Client: The target is a toxin from the PVC group: MKKVFDWNNAKNKKLIKERHISFEAVVSLIESGNIIALVTGKGKYAHQKQFIVELNRYIYVIPFVEDEKKIFLKTIIPSRRLTKKFLSGGTGHEKI

The starting nanobody, numbered sequentially along the chain, is: QVQLQESGGGLVQAGGSLRLTCALSERTFQMAALGWFRQPPGKEREFVASLRTFNGRTHYTDSVKGRFTISRDNAENTLYLQMNSLKTEDTAVYYCAAGRSRNPRRPSSYYYWGQGTQVTVSS

Computed backbone of the complex, before any changes:
């Protein structure tokens, strides 16, 4: 990706204080290519996107919007459902 | 949800070309890596090529570099493997797969697999 990451600084401070996780840590994962999936909205919601990442053996959902120059990260949401799906039962589990 | 279906396999003479196609059923949940693997007769499944969906970065096993090209068409939600200058040792069942982008050469990084398509290269 060639775009610049951005976020609300007050939101980042709150995430660090309350959840011990930062947008900087998430960006590091994304830039090193440690992403599980990208989720996009259907039809008119196609601009509403989410990164799915693993950090500290847990799956997080990172809602974002983007334009030509920027990716704006909205928040960091822990997901028990996706953690169970992608991290439970070990690597190589097929779901077809 | 995520389903993969390979096509384009067949019988071809050495030096020939084939283009494998992998149709992806899910458009809204894109795994971070797409890959091609192959299983030669009597051997274990081995890595061929991978593509990171977010930046297009590709990786190839050494034996196919310069001959094979992985690519995708976002509009058609389709992954390709263009195979040129085919050799008899390329004979295998080819599988497409979708998974996470960490360790893209490892089969264990891939959560969804196709049924496979046979490629046979005759001398």
């Amino acid at each position: 990706m060639k775009k610049v990451f951005d976020w609300n600084n007050a939101k980042n401070k709150k995430l660090i204080k309350e959840r011990h996780i930062s947008f900087e840590a998430v960006v590091s994962l994304i830039e090193s290519g440690n992403i599980i999936a990208l989720v996009t909205g259907k039809g008119k919601y196609a601009h509403q996107k989410q990164f799915i990442v693993e950090l500290n053996r847990y799956i997080y959902v990172i809602p974002f919007v983007e334009d030509e120059k920027k990716i704006f990260l909205k928040t960091i949401i822990p997901s028990r459902r996706l953690t169970k799906k992608f991290l439970s039962g070990g690597t190589g589990h097929e779901k077809i | 949800q995520v389903q993969l279906q390979e096509s384009g396999g067949g019988l071809v003479q050495a030096g020939g070309s084939l283009r494998l196609t992998c149709a992806l059923s899910e458009r809204t949940f894109q795994m971070a890596a797409l890959g091609w693997f192959r299983q030669p007769p009597g051997k274990e499944r081995e890595f061929v090529a991978s593509l990171r969906t977010f930046n297009g970065r590709t990786h190839y096993t050494d034996s196919v570099k310069g001959r094979f090209t992985i690519s995708r068409d976002n509009a058609e939600n389709t992954l390709y493997l263009q195979m040129n200058s085919l050799k008899t040792e390329d004979t295998a069942v080819y599988y497409c797969a979708a998974g996470r982008s960490r360790n893209p050469r490892r089969p264990s990084s891939y959560y969804y697999w196709g049924q496979g398509t046979q490629v046979t290269v005759s001398s």

Consultant: All structures and outcomes here are computed by a prediction model, and none is measured.

Client: What does M31→S/R100→Y do in the first round?

Consultant: Predicted affinity decreases sharply. Originally, M31 in the binder's CDR1 rests against target I36 and F86, while R100 in CDR3 touches target I36 and forms a salt bridge with E54. Serine offers less hydrophobic surface and tyrosine has no positive charge, so either could explain why the model cannot place the variant reliably.

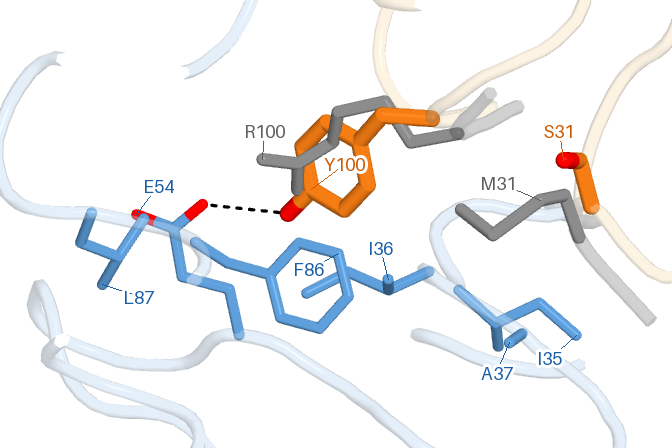
R100→Y/M31→S near target I36, E54 and F86, with old side chains gray, new ones orange and target residues blue. Here and below, any dashes link polar atoms that lie close in one sampled model; only those that persist from model to model count as bonds in the text.

Client: What about G99→L/R102→S, both in CDR3?

Consultant: This is predicted to weaken binding greatly. Binder G99 only grazes target I36, and R102 lies against target N34. The variant has no dependable binding pose, so added bulk at 99 and the lost arginine both remain suspects.

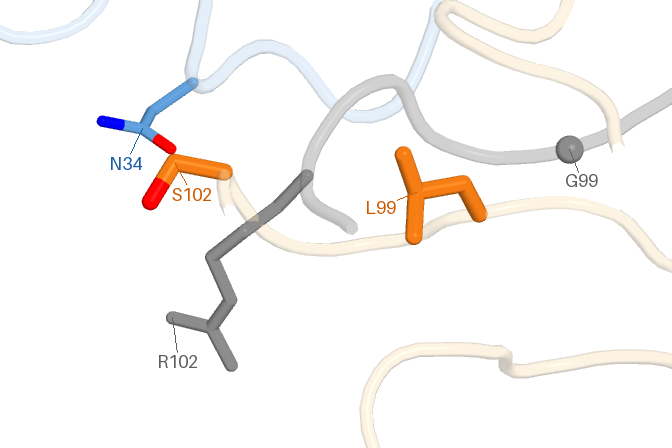
R102→S/G99→L, with target N34.

Client: And Q30→V in CDR1?

Consultant: Predicted affinity is essentially unchanged, so the starting design remains the current lead. Both residues hydrogen-bond to target L38 backbone to backbone, which needs no particular side chain.

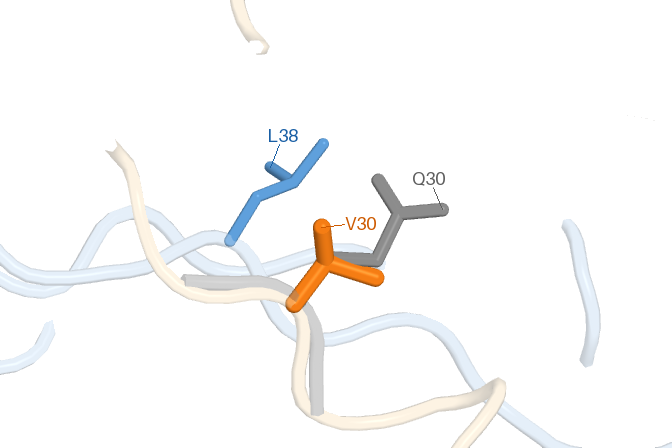
Q30→V beside target L38.

Client: How does F29→V/Q30→Y/S101→N fare?

Consultant: It scores below the current lead. Binder F29 covers target A37, V39 and F86, whereas valine makes no lasting contact. Y30 adds contacts along target L38 to T40, including a hydrogen bond to T40. In CDR3, N101 keeps the backbone pairing with target I35 but loses serine's additional bond to it. The losses may outweigh the gains, though no single mutation can be blamed.

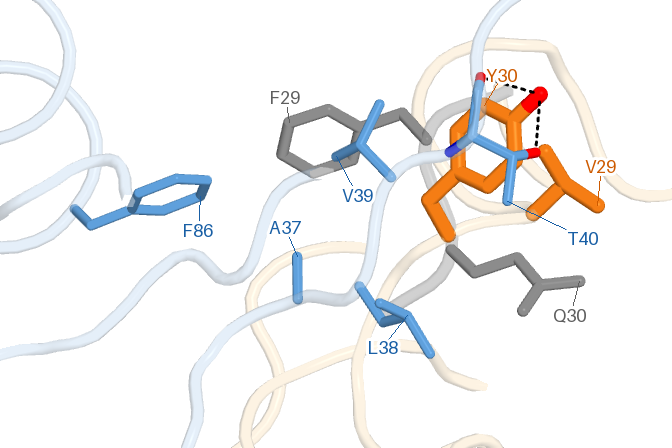
Q30→Y/F29→V, with target A37 to T40 and F86.

Client: What happens with A32→M/N55→R?

Consultant: The nanobody is less likely to bind, by the model. Methionine extends binder A32's contacts with target I35 and I36 to A37 and L38. In CDR2, where N55 has no stable contact, arginine bonds to target E31 and the K3 backbone but approaches the positive K2. The binder shifts position, perhaps through crowding or charge repulsion.

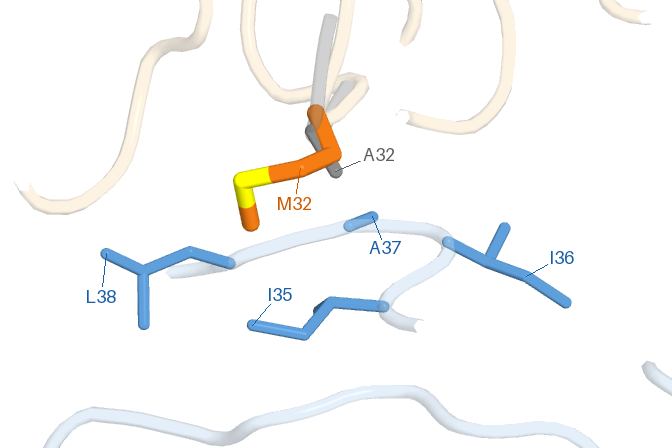
A32→M alongside target I35 to L38.

Client: What does G99→Y do alone?

Consultant: It is predicted to weaken binding severely, and no reliable complex emerges. Glycine hardly touches the target, so it may matter for the shape of CDR3, or for leaving space that a ring would fill.

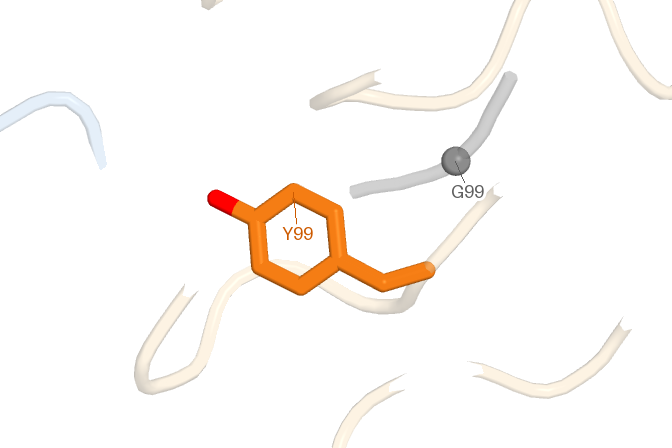
G99→Y, with no target residue near enough to draw.

Client: And G99→I?

Consultant: Again, predicted affinity decreases steeply, with no trustworthy pose. Leucine, tyrosine and isoleucine all appear in such variants, suggesting that this binder position, close to target I36, needs glycine's small size or flexibility.

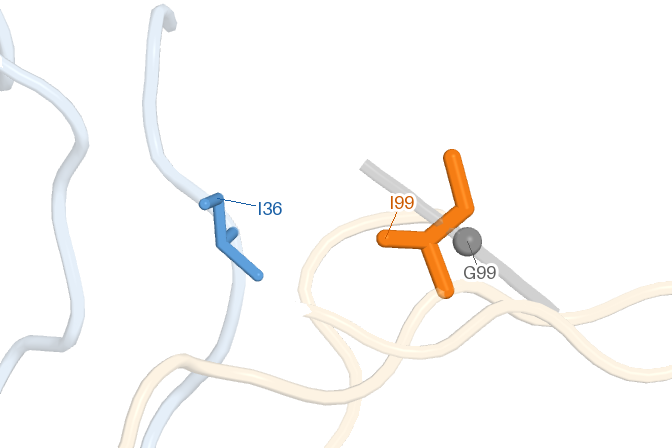
G99→I overlaid on the earlier design's pose, with target I36.

Client: What comes of T28→N in CDR1?

Consultant: Predicted affinity increases, and this becomes the current lead. Asparagine keeps threonine's backbone pairing with target T40 and its contact with K42, while adding a hydrogen bond to the T40 backbone. Its amide seems well placed for the end of this target strand.

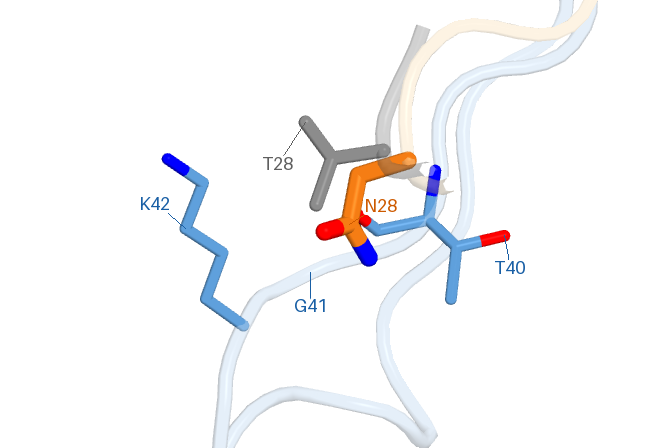
T28→N beside target T40, G41 and K42.

Client: How about F29→I/F54→L?

Consultant: The pair is predicted to strengthen binding, and both carry forward. Binder I29 retains only target V39 from phenylalanine's patch, and L54 in CDR2 keeps target I35 but gives up L38. The shrinking contacts do not explain the gain. Smaller hydrophobic residues might let the loops settle better, but the two effects cannot be separated.

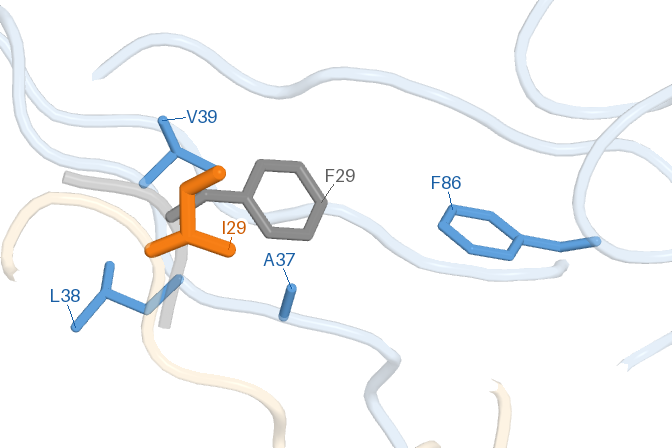
F29→I, with target A37, L38, V39 and F86.

Client: What does M31→A do to that design?

Consultant: It scores far below the current lead. Binder M31 now sits against target A37, whereas alanine only brushes I36 and A37. Together with the earlier serine variant, this suggests that position 31 needs a long hydrophobic side chain.

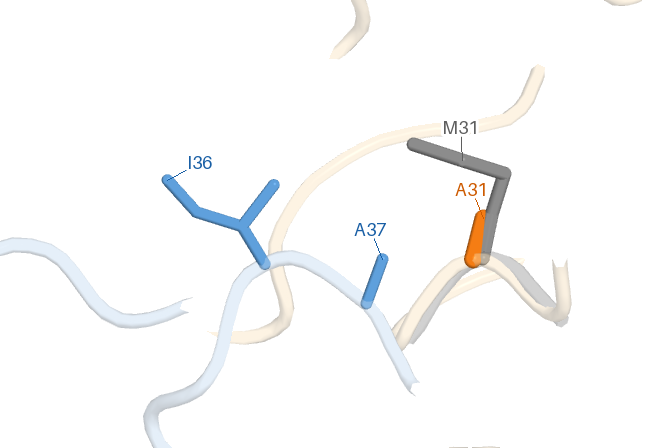
M31→A near target I36 and A37.

Client: And I29→P/P107→Y?

Consultant: Predicted affinity decreases. Proline only skims target A37 to V39, and binder 107 has no persistent contact either way. Binder N28 moves onto target V39, losing its T40 backbone pairing and K42 contact. A salt bridge that the current lead makes between binder R102 and target E54 also disappears. Proline may distort CDR1, although the CDR3 mutation could contribute.

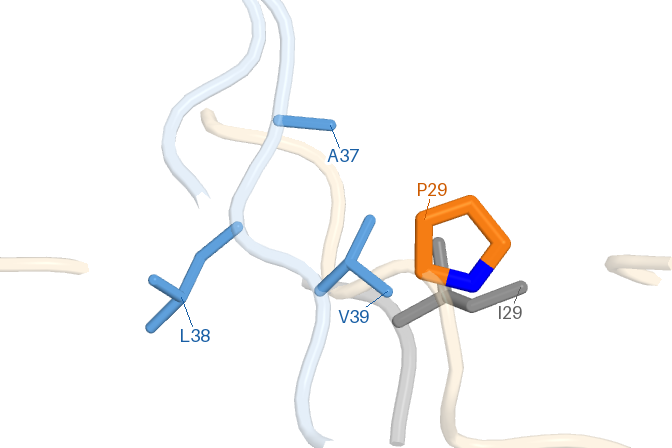
I29→P beside target A37, L38 and V39.

Client: What about N28→Y?

Consultant: It scores about level with the current lead, so N28 stays. Tyrosine preserves the backbone pairing with target T40 and the contact with K42. Position 28 apparently has room for a ring, and the amide is not essential.

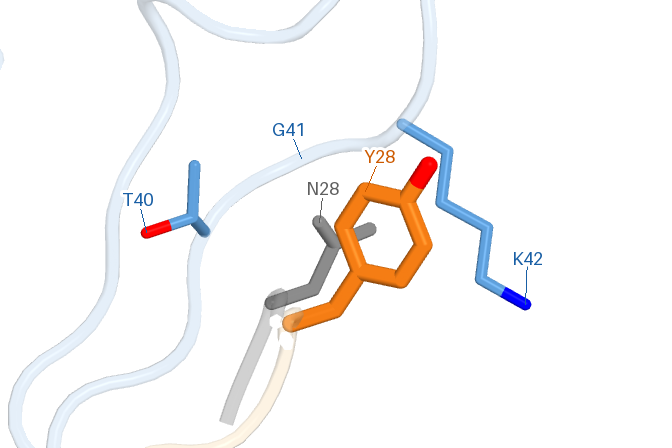
N28→Y beside target T40, G41 and K42.

Client: How does the round with N28→A/R100→K turn out?

Consultant: The binder is much less likely to bind, by the model. A28 loses hold of target T40 and K42, while K100 still reaches target I36 and E54. The pose moves: binder Q30 gains a hydrogen bond to T40, but I29 and M31 leave target V39 and A37, and R102 loses its salt bridge. Keeping a positive charge at 100 is not enough here, though either mutation could be responsible.

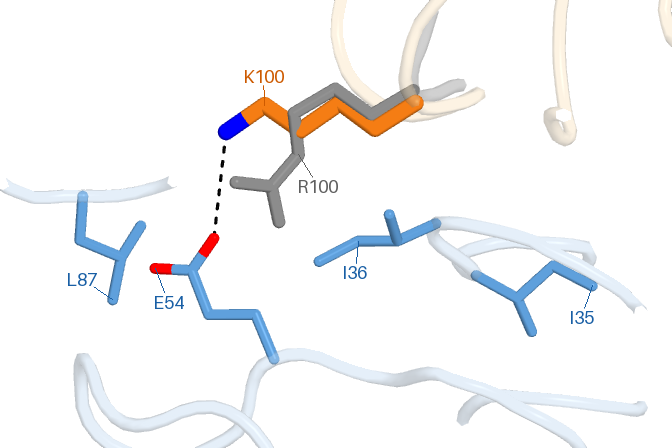
R100→K, with target I35, I36, E54 and L87.

Client: What is the effect of Q30→Y/R52→T?

Consultant: It is predicted to weaken binding. Binder Y30 keeps the backbone bond to target L38 and adds contact with T40. In CDR2, R52 lightly touches target S32 to N34, and threonine only grazes G33. These contacts offer no clear explanation, though both variants containing Y30 score lower.

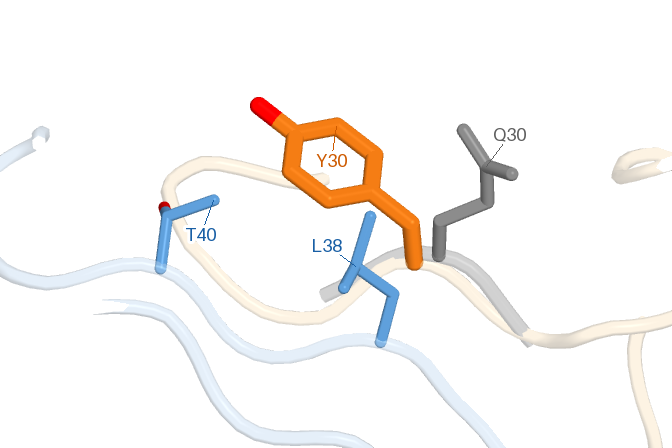
Q30→Y beside target L38 and T40.

Client: And S101→N/Y111→N, both in CDR3?

Consultant: Predicted affinity decreases by a wide margin. Binder S101 hydrogen-bonds to the backbone of target G33 and I35, and asparagine holds neither here. N111 still touches target F86 but loses tyrosine's contact with I36. Both polar and hydrophobic contacts suffer, and either loss could matter.

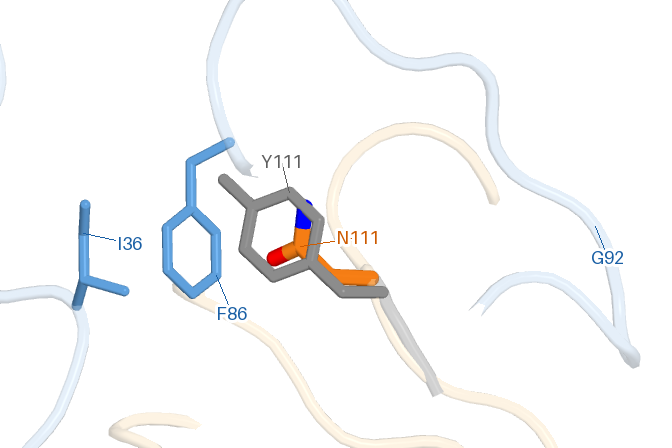
Y111→N, with target I36, F86 and G92.

Client: What does Y110→A do?

Consultant: The variant scores below the current lead. Neither residue makes sustained contact with the target, yet binder R102 loses its salt bridge to target E54. The tyrosine may support the shape of CDR3.

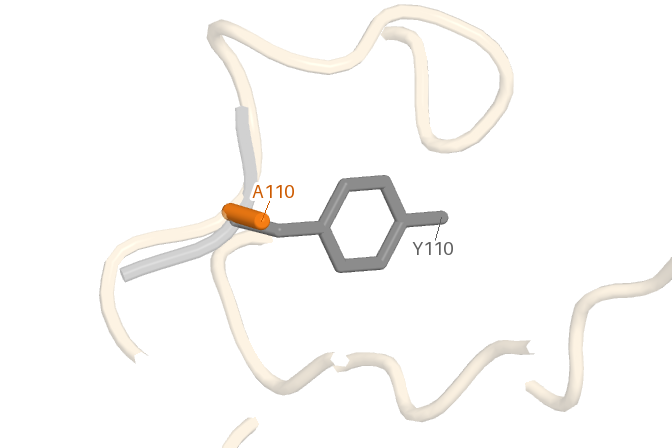
Y110→A, with no target residue within drawing range.

Client: What about Q30→V/A32→G/R52→N?

Consultant: This is predicted to strengthen binding, and all three are kept. Binder V30 and G32 preserve the backbone bonds to target L38 and I36, although glycine gives up alanine's packing against I35 and I36. N52 replaces arginine's glancing contacts with a hydrogen bond to the target G33 backbone, and binder L54 gains target I30 and G33. Q30→V alone is neutral in the starting design, so the other two may matter more, perhaps by letting CDR2 come closer.

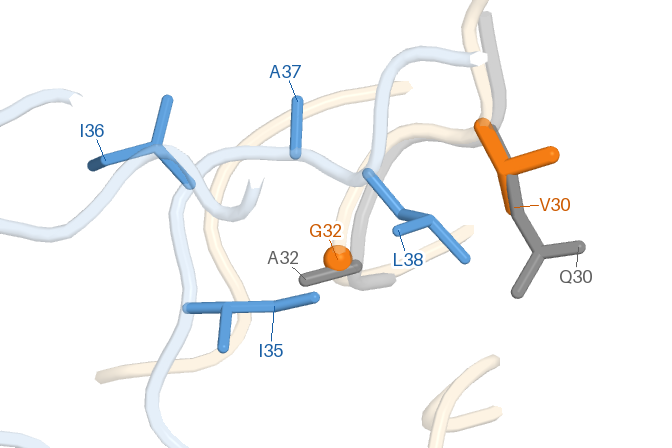
A32→G/Q30→V along target I35 to L38.

Client: Which design is best overall?

Consultant: The one carrying T28→N/F29→I/Q30→V/A32→G/R52→N/F54→L, which scores far above the start and has a confidently predicted interface: QVQLQESGGGLVQAGGSLRLTCALSERNIVMGALGWFRQPPGKEREFVASLNTLNGRTHYTDSVKGRFTISRDNAENTLYLQMNSLKTEDTAVYYCAAGRSRNPRRPSSYYYWGQGTQVTVSS

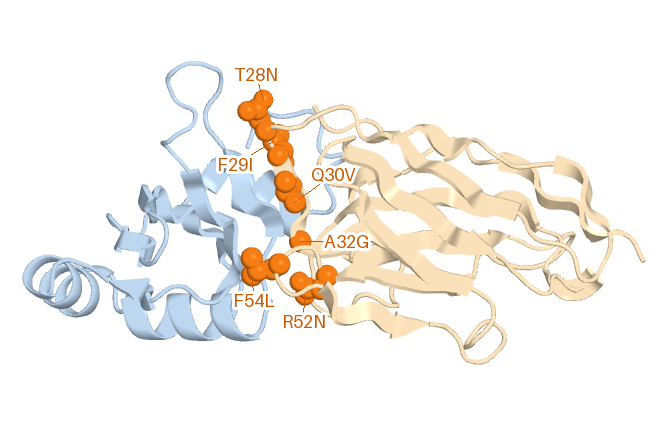
The final complex, with the target pale blue, the binder pale orange and side chains differing from the start as orange spheres.

Client: So what does this target want from a binder?

Consultant: The predictions favor backbone pairing along its I36 to T40 strand, through binder positions 32, 30 and 28. Asparagine or tyrosine suits 28, glutamine or valine suits 30, and a small residue suits 32. In between, I29 and the long M31 supply hydrophobic contact with target V39, I36 and A37.

Around target G33 and I35, the favored design has compact hydrogen-bonding residues, N52 and S101, beside the hydrophobic L54. Its R100 pairs with target E54, and the Y111 ring meets target F86.

The clearest things to avoid are bulk at binder 99, a short side chain at 31 and removal of Y110. Proline at 29, tyrosine at 30, methionine at 32, asparagine at 101 and replacements for R100 also look unfavorable, but appear only alongside other mutations.